# Designing a minibinder for a Cellulomonadaceae PH domain-containing protein

The target is a PH domain-containing protein from Cellulomonadaceae.

Target sequence: MTARTVSELVLADEAGVWAIRAASETVFFVDLEARFLLRQAGPTSSRGPGDERWVPLMSVSGLFAGDSGVIRVGDRHAYLFDWNRAGAEFGFWVQRLVTAIDYVEAEELATLPALPQGDPL

Starting binder sequence: SKEFLEKIKNGKAKLIDIYTVERKDAIYTIYVFQDKESEMIYFVVVREDKKTGEISMYVNIPLLENSNLPKEELKRIIEKLIKILLDKLEERLQ

Co-folded model of the target and the binder:
């Protein structure tokens, strides 16, 4: 199996689930078809709301490039997500510098939490 | 949001900055707090509606600690995050 990696992920143009890796053990997964975000916190990372479960992804902004809808190796990104759909509260994470963007194959995908079946979070 | 407000009340989060942003229909005051244990950043947004004078408060969620950025760069990132947050809040409040 050949791993699929990219240096730039244009969210509107791509499909599937991608692992966004940084200089820490924490991994952000994005499901581009369902528009969900999963933060899998590393052992030494601070925990936050919505960790270890898929939450609706609202937007991704590149903090150094200054654009939205694109994830790039060498940038930092703010992920806006909706962890409390009943209110106007939003969550956001700023990931450390991205070092790799890897496609998640079916076997690895099966190790992640299941996507919500269309129900509100 | 109640949990974070308890952290502020109990001295477990410190206020590190305050921003005021005027938009078309509202004035926003953004209190930037840092959790003393995790060093994560939280925003408390106080919105005043210009037409009604109604005050509402929104607690928004942590910035992953960035241990290697200079203070001026962190401030610039926070300013960008505030703009993004207010844009999305206004979209939802329509």
């Amino acid at each position: 199996m050949t791993a699929r990696t990219v240096s730039e992920l244009v969210l509107a143009d791509e499909a599937g689930v991608w692992a966004i890796r940084a200089a820490s053990e924490t991994v952000f997964f994005v499901d581009l078809e369902a528009r969900f975000l999963l933060r899998q916190a590393g052992p030494t990372s601070s925990r936050g709301p919505g960790d270890e479960r898929w939450v609706p992804l609202m937007s991704v902004s590149g903090l150094f490039a200054g654009d939205s809808g694109v994830i790039r190796v060498g940038d930092r990104h703010a992920y806006l997500f909706d962890w409390n759909r009943a209110g106007a509260e939003f969550g956001f994470w700023v990931q450390r510098l991205v070092t790799a963007i890897d496609y998640v194959e079916a076997e690895e995908l099966a190790t992640l939490p299941a996507l919500p079946q269309g129900d509100p979070l | 949001s109640k949990e974070f407000l308890e952290k502020i009340k109990n001295g477990k989060a410190k206020l590190i900055d305050i921003y005021t942003v005027e938009r078309k229909d509202a004035i926003y005051t953004i209190y930037v707090f840092q959790d003393k244990e995790s060093e994560m950043i939280y925003f408390v947004v106080v919105r005043e509606d210009k037409k009604t004078g109604e005050i509402s408060m929104y607690v928004n969620i942590p910035l992953l600690e960035n241990s290697n950025l200079p203070k001026e760069e962190l401030k610039r990132i926070i300013e960008k995050l505030i703009k993004i947050l207010l844009d999305k809040l206004e979209e939802r409040l329509q």

All structures and binding effects described here are computed predictions, not measurements.

## Tyr58→Phe + Leu89→Phe

Binder Tyr58 and Leu89 both touch target Ala88, and Leu89 also meets target Phe90. How does phenylalanine at both positions compare with the starting design, our reference?

Predicted binding is about the same, so neither change is kept. Both rings retain the old partners, suggesting that the tyrosine hydroxyl is dispensable and that position 89 has room to spare.

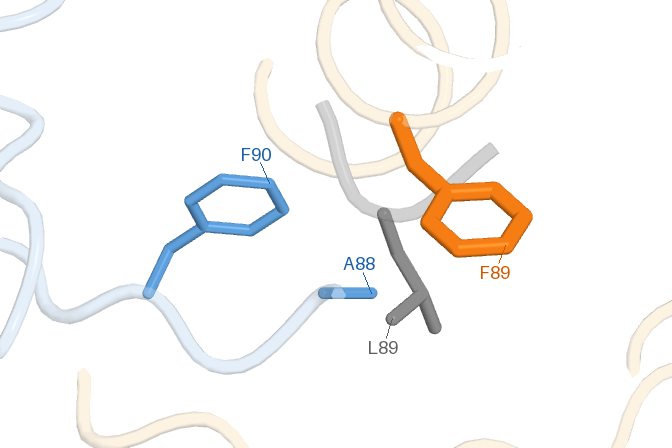
Leu89→Phe beside target Ala88 and Phe90, with the old side chain gray, the new one orange and target residues blue. Each close-up shows one of several predicted models, with close polar atoms joined by dashes; some don't hold up in repeat predictions, and the text doesn't count them.

## Val59→Leu + Leu81→Asp

Binder Val59 grazes target Glu89, while Leu81, in the binder's second helix, rests on target Phe92 and Val94. What happens with leucine at 59 and aspartate at 81?

The pair is predicted to weaken binding greatly and is dropped. No reliable pose emerges. Burying a charge against hydrophobic residues is the likely cost, though neither change is tested alone.

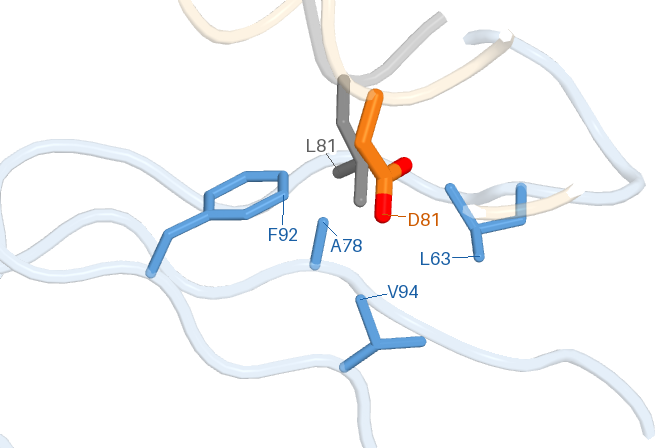
Leu81→Asp near target Leu63, Ala78, Phe92 and Val94.

## Phe43→Ile + Ile84→Tyr

Binder Phe43 contacts target Phe92, and binder Ile84 contacts target Leu80. What follows from shrinking the first to isoleucine and enlarging the second to tyrosine?

The predicted effect is strongly negative, and the reference stands. The binder's placement becomes uncertain; isoleucine may leave a cavity, or tyrosine may crowd the target's sheet.

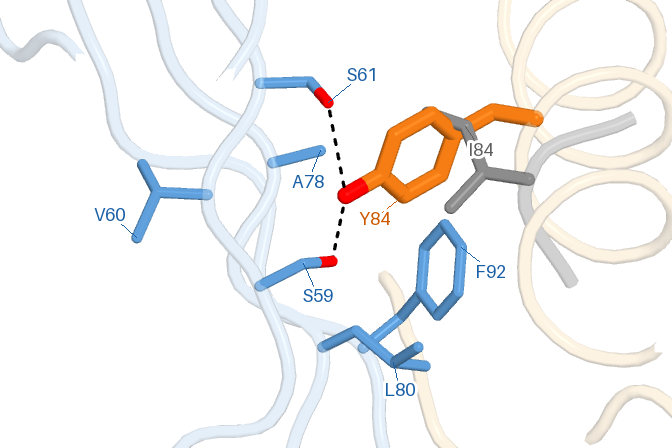
Ile84→Tyr near target Ser61, Leu80 and Phe92.

## Ser1→Asp + Pro62→Asp

Binder Ser1 hydrogen-bonds to target Glu89, and Pro62, in the binder's fourth strand, lies against target Trp93. How do two aspartates fare?

Predicted binding holds level, leaving the reference in place. Asp1 has no lasting partner and binder Ile84 leaves target Leu80, but Asp62 touches target Phe92 and hydrogen-bonds to its backbone. Gains and losses may cancel.

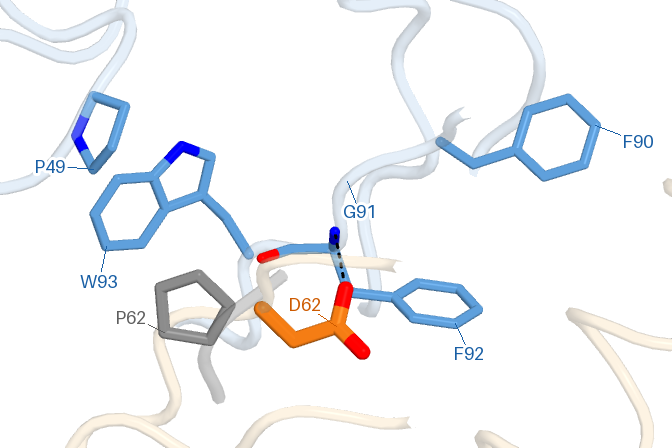
Pro62→Asp beside target Phe92 and Trp93.

## Ser1→Pro + Ile61→Val

Proline removes the binder's Ser1, a partner of target Glu89, while valine shortens Ile61, which touches target Pro49 and Trp83. What is the result?

The predicted effect is neutral, and neither change carries forward. Pro1 only brushes Glu89. Val61 keeps Trp83 and pairs its backbone with target Phe90 and Phe92, which may offset its shorter reach.

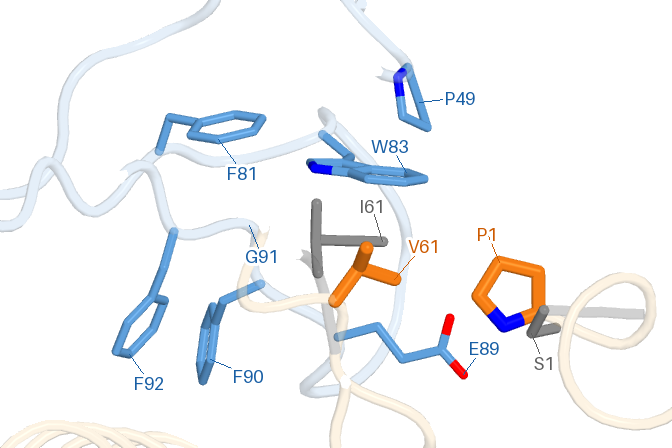
Ile61→Val + Ser1→Pro with target Pro49, Trp83, Glu89, Phe90 and Phe92.

## Asp25→Lys + Glu90→Asp

Neither Asp25 nor Glu90 of the binder engages the target consistently. What comes of reversing the first one's charge and shortening the second?

Predicted binding scarcely moves, and the reference stays. The new residues also lack steady target partners, which probably explains the indifference.

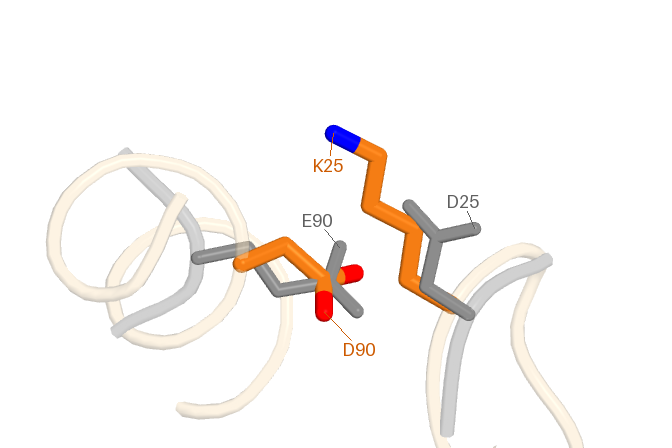
Asp25→Lys + Glu90→Asp, with the old binder overlaid on the new pose and no target residue near enough to draw.

## Lys88→Leu + Arg92→Thr

Binder Lys88 lies across target Met58, Leu80 and Phe90. Binder Arg92 forms a salt bridge with target Asp82, hydrogen-bonds to the Gly87 backbone and touches Phe90. How do leucine and threonine compare?

They are predicted to destabilize the complex severely and are discarded. No dependable pose remains. Threonine cannot form the salt bridge, and both replacements may be too short for these contacts.

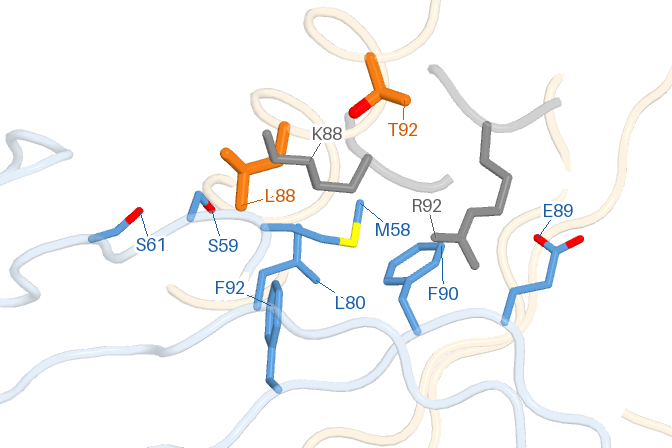
Lys88→Leu + Arg92→Thr near target Met58, Leu80 and Phe90.

## Phe43→Arg + Ile61→Thr

Binder Phe43 meets target Phe92, and binder Ile61 meets target Pro49 and Trp83. What if they become arginine and threonine?

This is predicted to impair binding sharply, so the reference holds. The binder finds no clear placement. Both changes bring polarity into hydrophobic contacts, and two setbacks involving Phe43 hint that its ring matters.

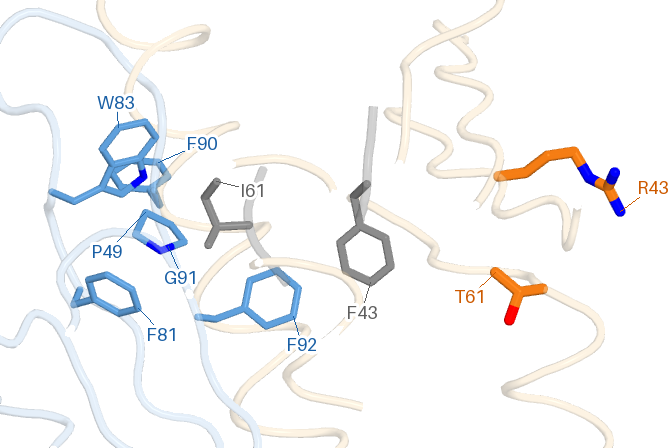
Ile61→Thr + Phe43→Arg overlaid on the reference pose, near target Pro49, Trp83 and Phe92.

## Leu64→Lys + Arg92→Gly

Binder Leu64 sits against target Val94, while binder Arg92 engages target Asp82, Gly87 and Phe90. What do lysine and glycine do here?

The predicted effect is large and negative, and both are set aside. The pose is unresolved, but glycine removes the arginine side chain and may loosen the helix, while lysine puts a charge beside a nonpolar partner.

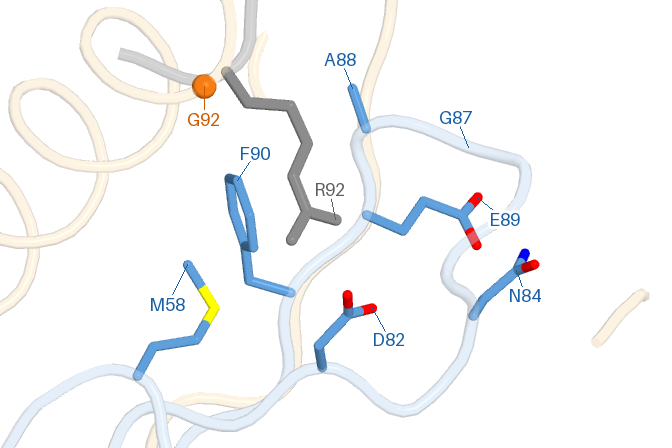
Arg92→Gly overlaid on the reference pose, near target Asp82, Gly87 and Phe90.

## Asn60→Leu + Leu69→Tyr

Binder Asn60 hydrogen-bonds to the backbone of target Phe90, and binder Leu69 skims target Arg76. How does the complex respond to leucine at 60 and tyrosine at 69?

The changes are predicted to weaken binding and are not kept. No trustworthy pose results. Leucine's side chain cannot hydrogen-bond, a plausible cause, although the tyrosine could contribute.

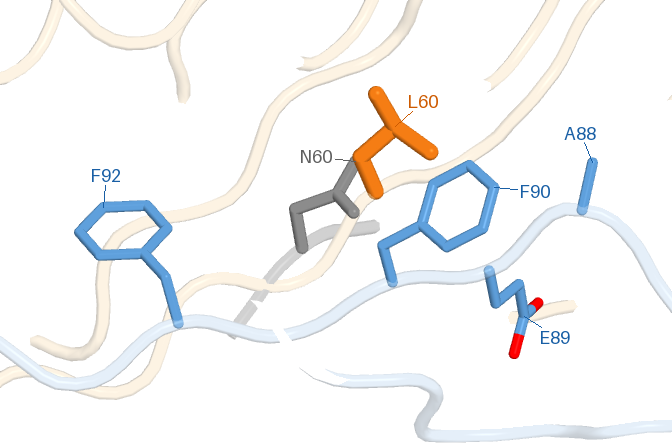
Asn60→Leu near target Glu89, Phe90 and Phe92.

## Leu64→Met + Leu85→Ser

The binder's Leu64 and Leu85 touch target Val94 and Phe90, respectively. What happens when they become methionine and serine?

Binding is predicted to stay much the same, and the reference is retained. Met64 keeps Val94, probably because it is flexible and hydrophobic. Ser85 contacts target Phe90 and Phe92, so a small residue seems acceptable there.

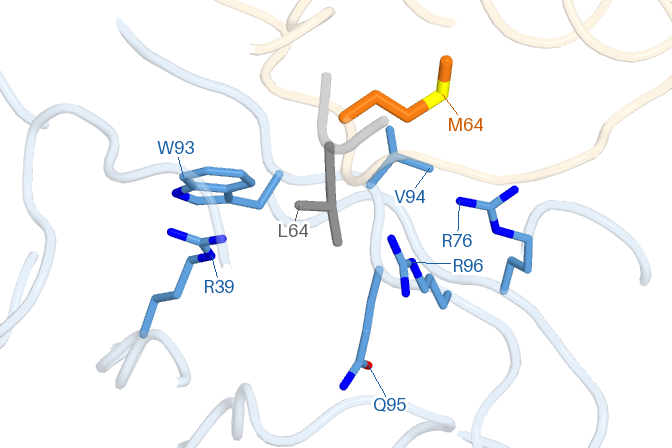
Leu64→Met beside target Trp93, Val94 and Gln95.

## Tyr58→Leu + Leu85→Arg

Binder Tyr58 leans on target Ala88, and binder Leu85 on target Phe90. Where do leucine at 58 and arginine at 85 lead?

They are predicted to destabilize the complex greatly and are rejected. No convincing arrangement emerges. Since position 85 accepts serine, arginine's bulk and charge are likelier problems than polarity alone; losing the ring at 58 may also matter.

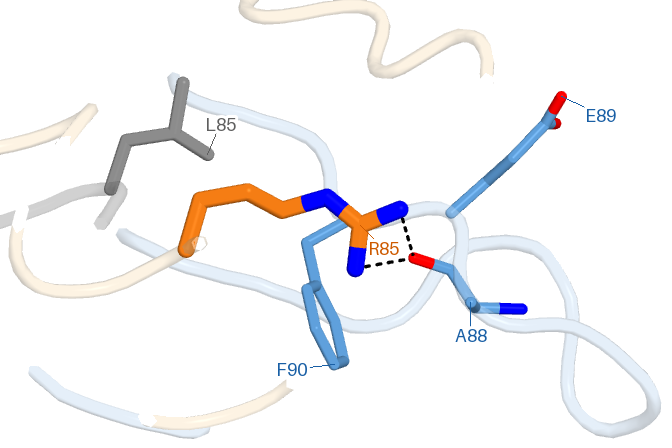
Leu85→Arg near target Ala88, Glu89 and Phe90.

## Tyr58→Met + Lys88→Arg

Methionine replaces binder Tyr58 beside target Ala88, and arginine replaces binder Lys88 against target Met58, Leu80 and Phe90. What would you expect?

The predicted effect is negative, so the reference continues. The pose is uncertain. Arginine keeps the charge, but its broad tip may fit this hydrophobic patch poorly. Alternatively, position 58 may prefer a ring, consistent with the phenylalanine and leucine trials.

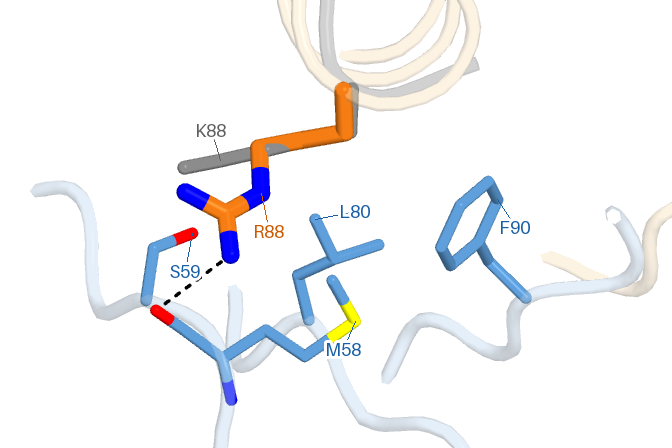
Lys88→Arg near target Met58, Ser59, Leu80 and Phe90.

## Asn66→Glu + Leu69→Asn

In a binder loop, Asn66 hydrogen-bonds to target Arg76, which Leu69 just reaches. What do glutamate at 66 and asparagine at 69 bring?

Predicted binding is essentially unchanged, and neither is adopted. Glu66 forms a salt bridge with target Arg96, while Asn69 still only grazes Arg76. One polar interaction apparently substitutes for another.

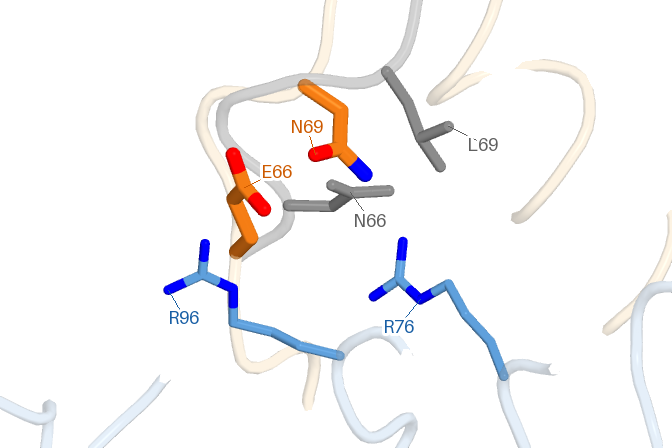
Asn66→Glu + Leu69→Asn with target Arg76 and Arg96.

## Leu63→Phe + Asn66→Gly

Binder Leu63 lightly touches target Phe92, Trp93 and Val94, and binder Asn66 hydrogen-bonds to target Arg76. How do phenylalanine at 63 and glycine at 66 fare?

They are predicted to strengthen binding greatly, and this design becomes the reference. Phe63 nestles against target Arg39, Ser46, Arg47, Gly48 and Trp93, and its backbone pairs with Phe92 and Val94. Gly66 merely brushes target Arg96, which gains a salt bridge with binder Glu39 and, through its backbone, a hydrogen bond with binder Glu65. Binder Ile61 loses target Pro49 and Trp83.

The ring probably fills space that leucine leaves open, though glycine may help by letting the loop rearrange; the trial cannot separate them.

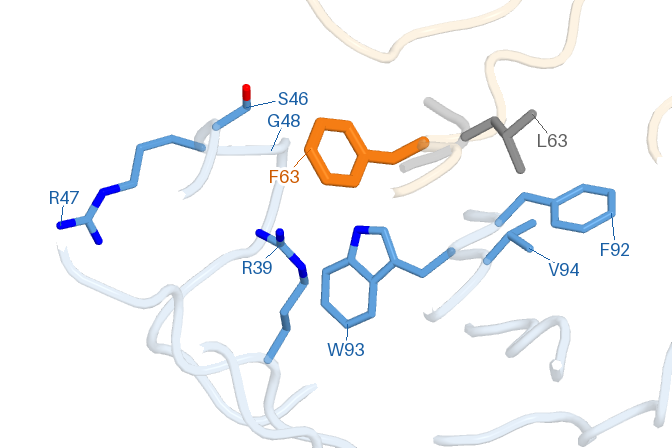
Leu63→Phe among target Arg39, Ser46, Arg47, Gly48 and Trp93.

## Leu64→Trp + Lys80→Trp

In the new reference, binder Leu64 contacts target Val94, while binder Lys80 touches target Leu63 and hydrogen-bonds to its backbone. What if both become tryptophan?

The pair is predicted to impair binding severely and is dropped. Trp80 spreads over target Ser61, Gly62, Leu63, His77 and Ala78, but Trp64 hardly engages target Trp93 and Val94. The binder shifts, losing the salt bridge to target Arg96 and contacts with target Pro49 and Ala88. Excess bulk at either position may displace it.

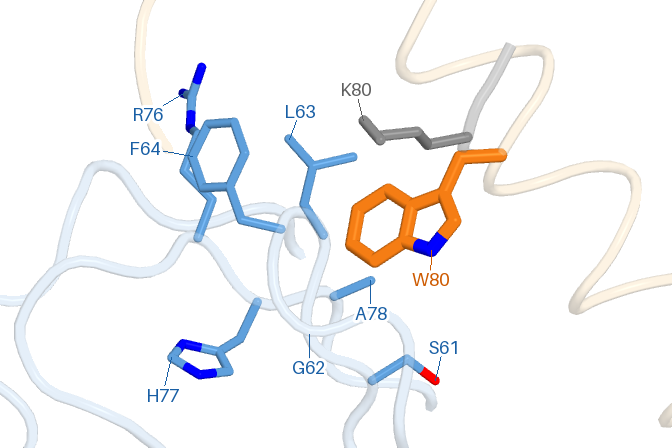
Lys80→Trp beside target Ser61, Gly62, Leu63, His77 and Ala78.

## Pro62→Val + Lys80→Phe

Binder Pro62 now rests on target Phe92, and binder Lys80 touches and hydrogen-bonds to target Leu63. What follows from valine at 62 and phenylalanine at 80?

The changes are predicted to improve binding, and both enter the reference. Val62 keeps Phe92, while Phe80 covers target Ser61, Gly62, Leu63 and Gly66. The backbones of binder Val59 and Ile61 gain hydrogen bonds to target Glu89 and Phe90, respectively, and Ile61 regains target Trp83, although binder Ile84 leaves target Ser61 and Leu80.

Valine may favor a regular strand, but removing proline seems insufficient, given the neutral trial with aspartate. The flat ring at 80 may also suit this glycine-bearing surface. Neither contribution is isolated.

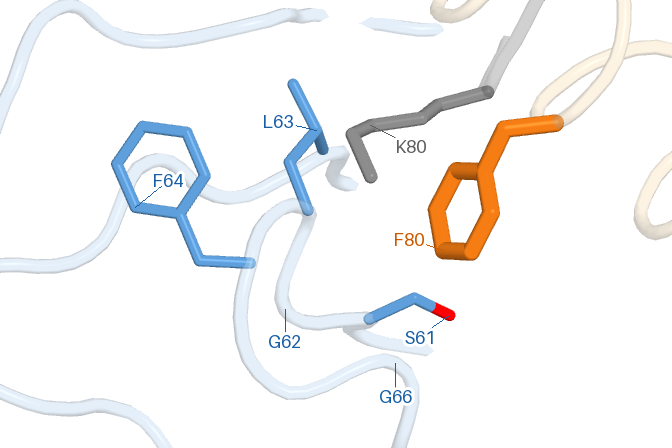
Lys80→Phe beside target Ser61, Gly62, Leu63 and Gly66.

## Pro62→Val + Leu63→Phe + Asn66→Gly + Lys80→Phe

The best design carries these four changes, which together are predicted to strengthen binding greatly over the start. Its interface is modelled with confidence.

Final binder sequence: SKEFLEKIKNGKAKLIDIYTVERKDAIYTIYVFQDKESEMIYFVVVREDKKTGEISMYVNIVFLEGSNLPKEELKRIIEFLIKILLDKLEERLQ

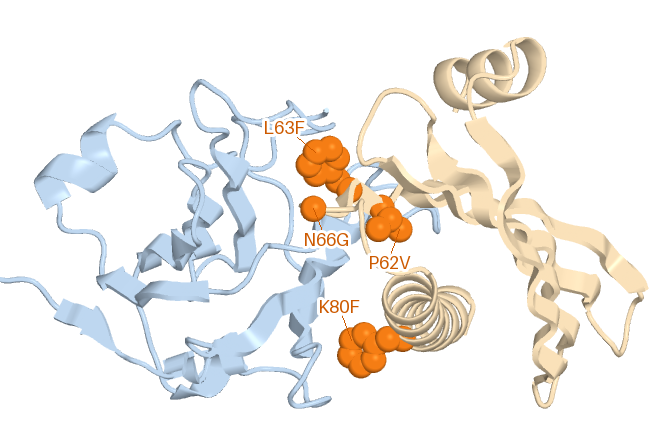
The whole final complex, with the target pale blue, the binder pale orange and side chains that differ from the start as orange spheres.

## What this target wants from a binder

The predictions favor a binder strand whose backbone pairs with target Phe90, Phe92 and Val94. Along it, they favor a ring at 58, a hydrogen-bonding side chain at 60, branched hydrophobic residues at 61 and 62, phenylalanine at 63 and leucine or methionine at 64. Just beyond, binder Glu65 forms a salt bridge with target Arg39, and glycine follows at 66.

On the binder's helix, they favor phenylalanine at 80 and aliphatic residues at 77, 81 and 84, covering target Leu63, Phe92 and Val94. Binder Lys88 supplies a long, slender side chain for packing, and binder Arg92 a charge to match target Asp82.

Because all changes come in pairs, the cautions are inferences. The predictions disfavor charge at binder positions 64, 81 and 85, very large rings at 64 and 84, and loss of Phe43 or Arg92.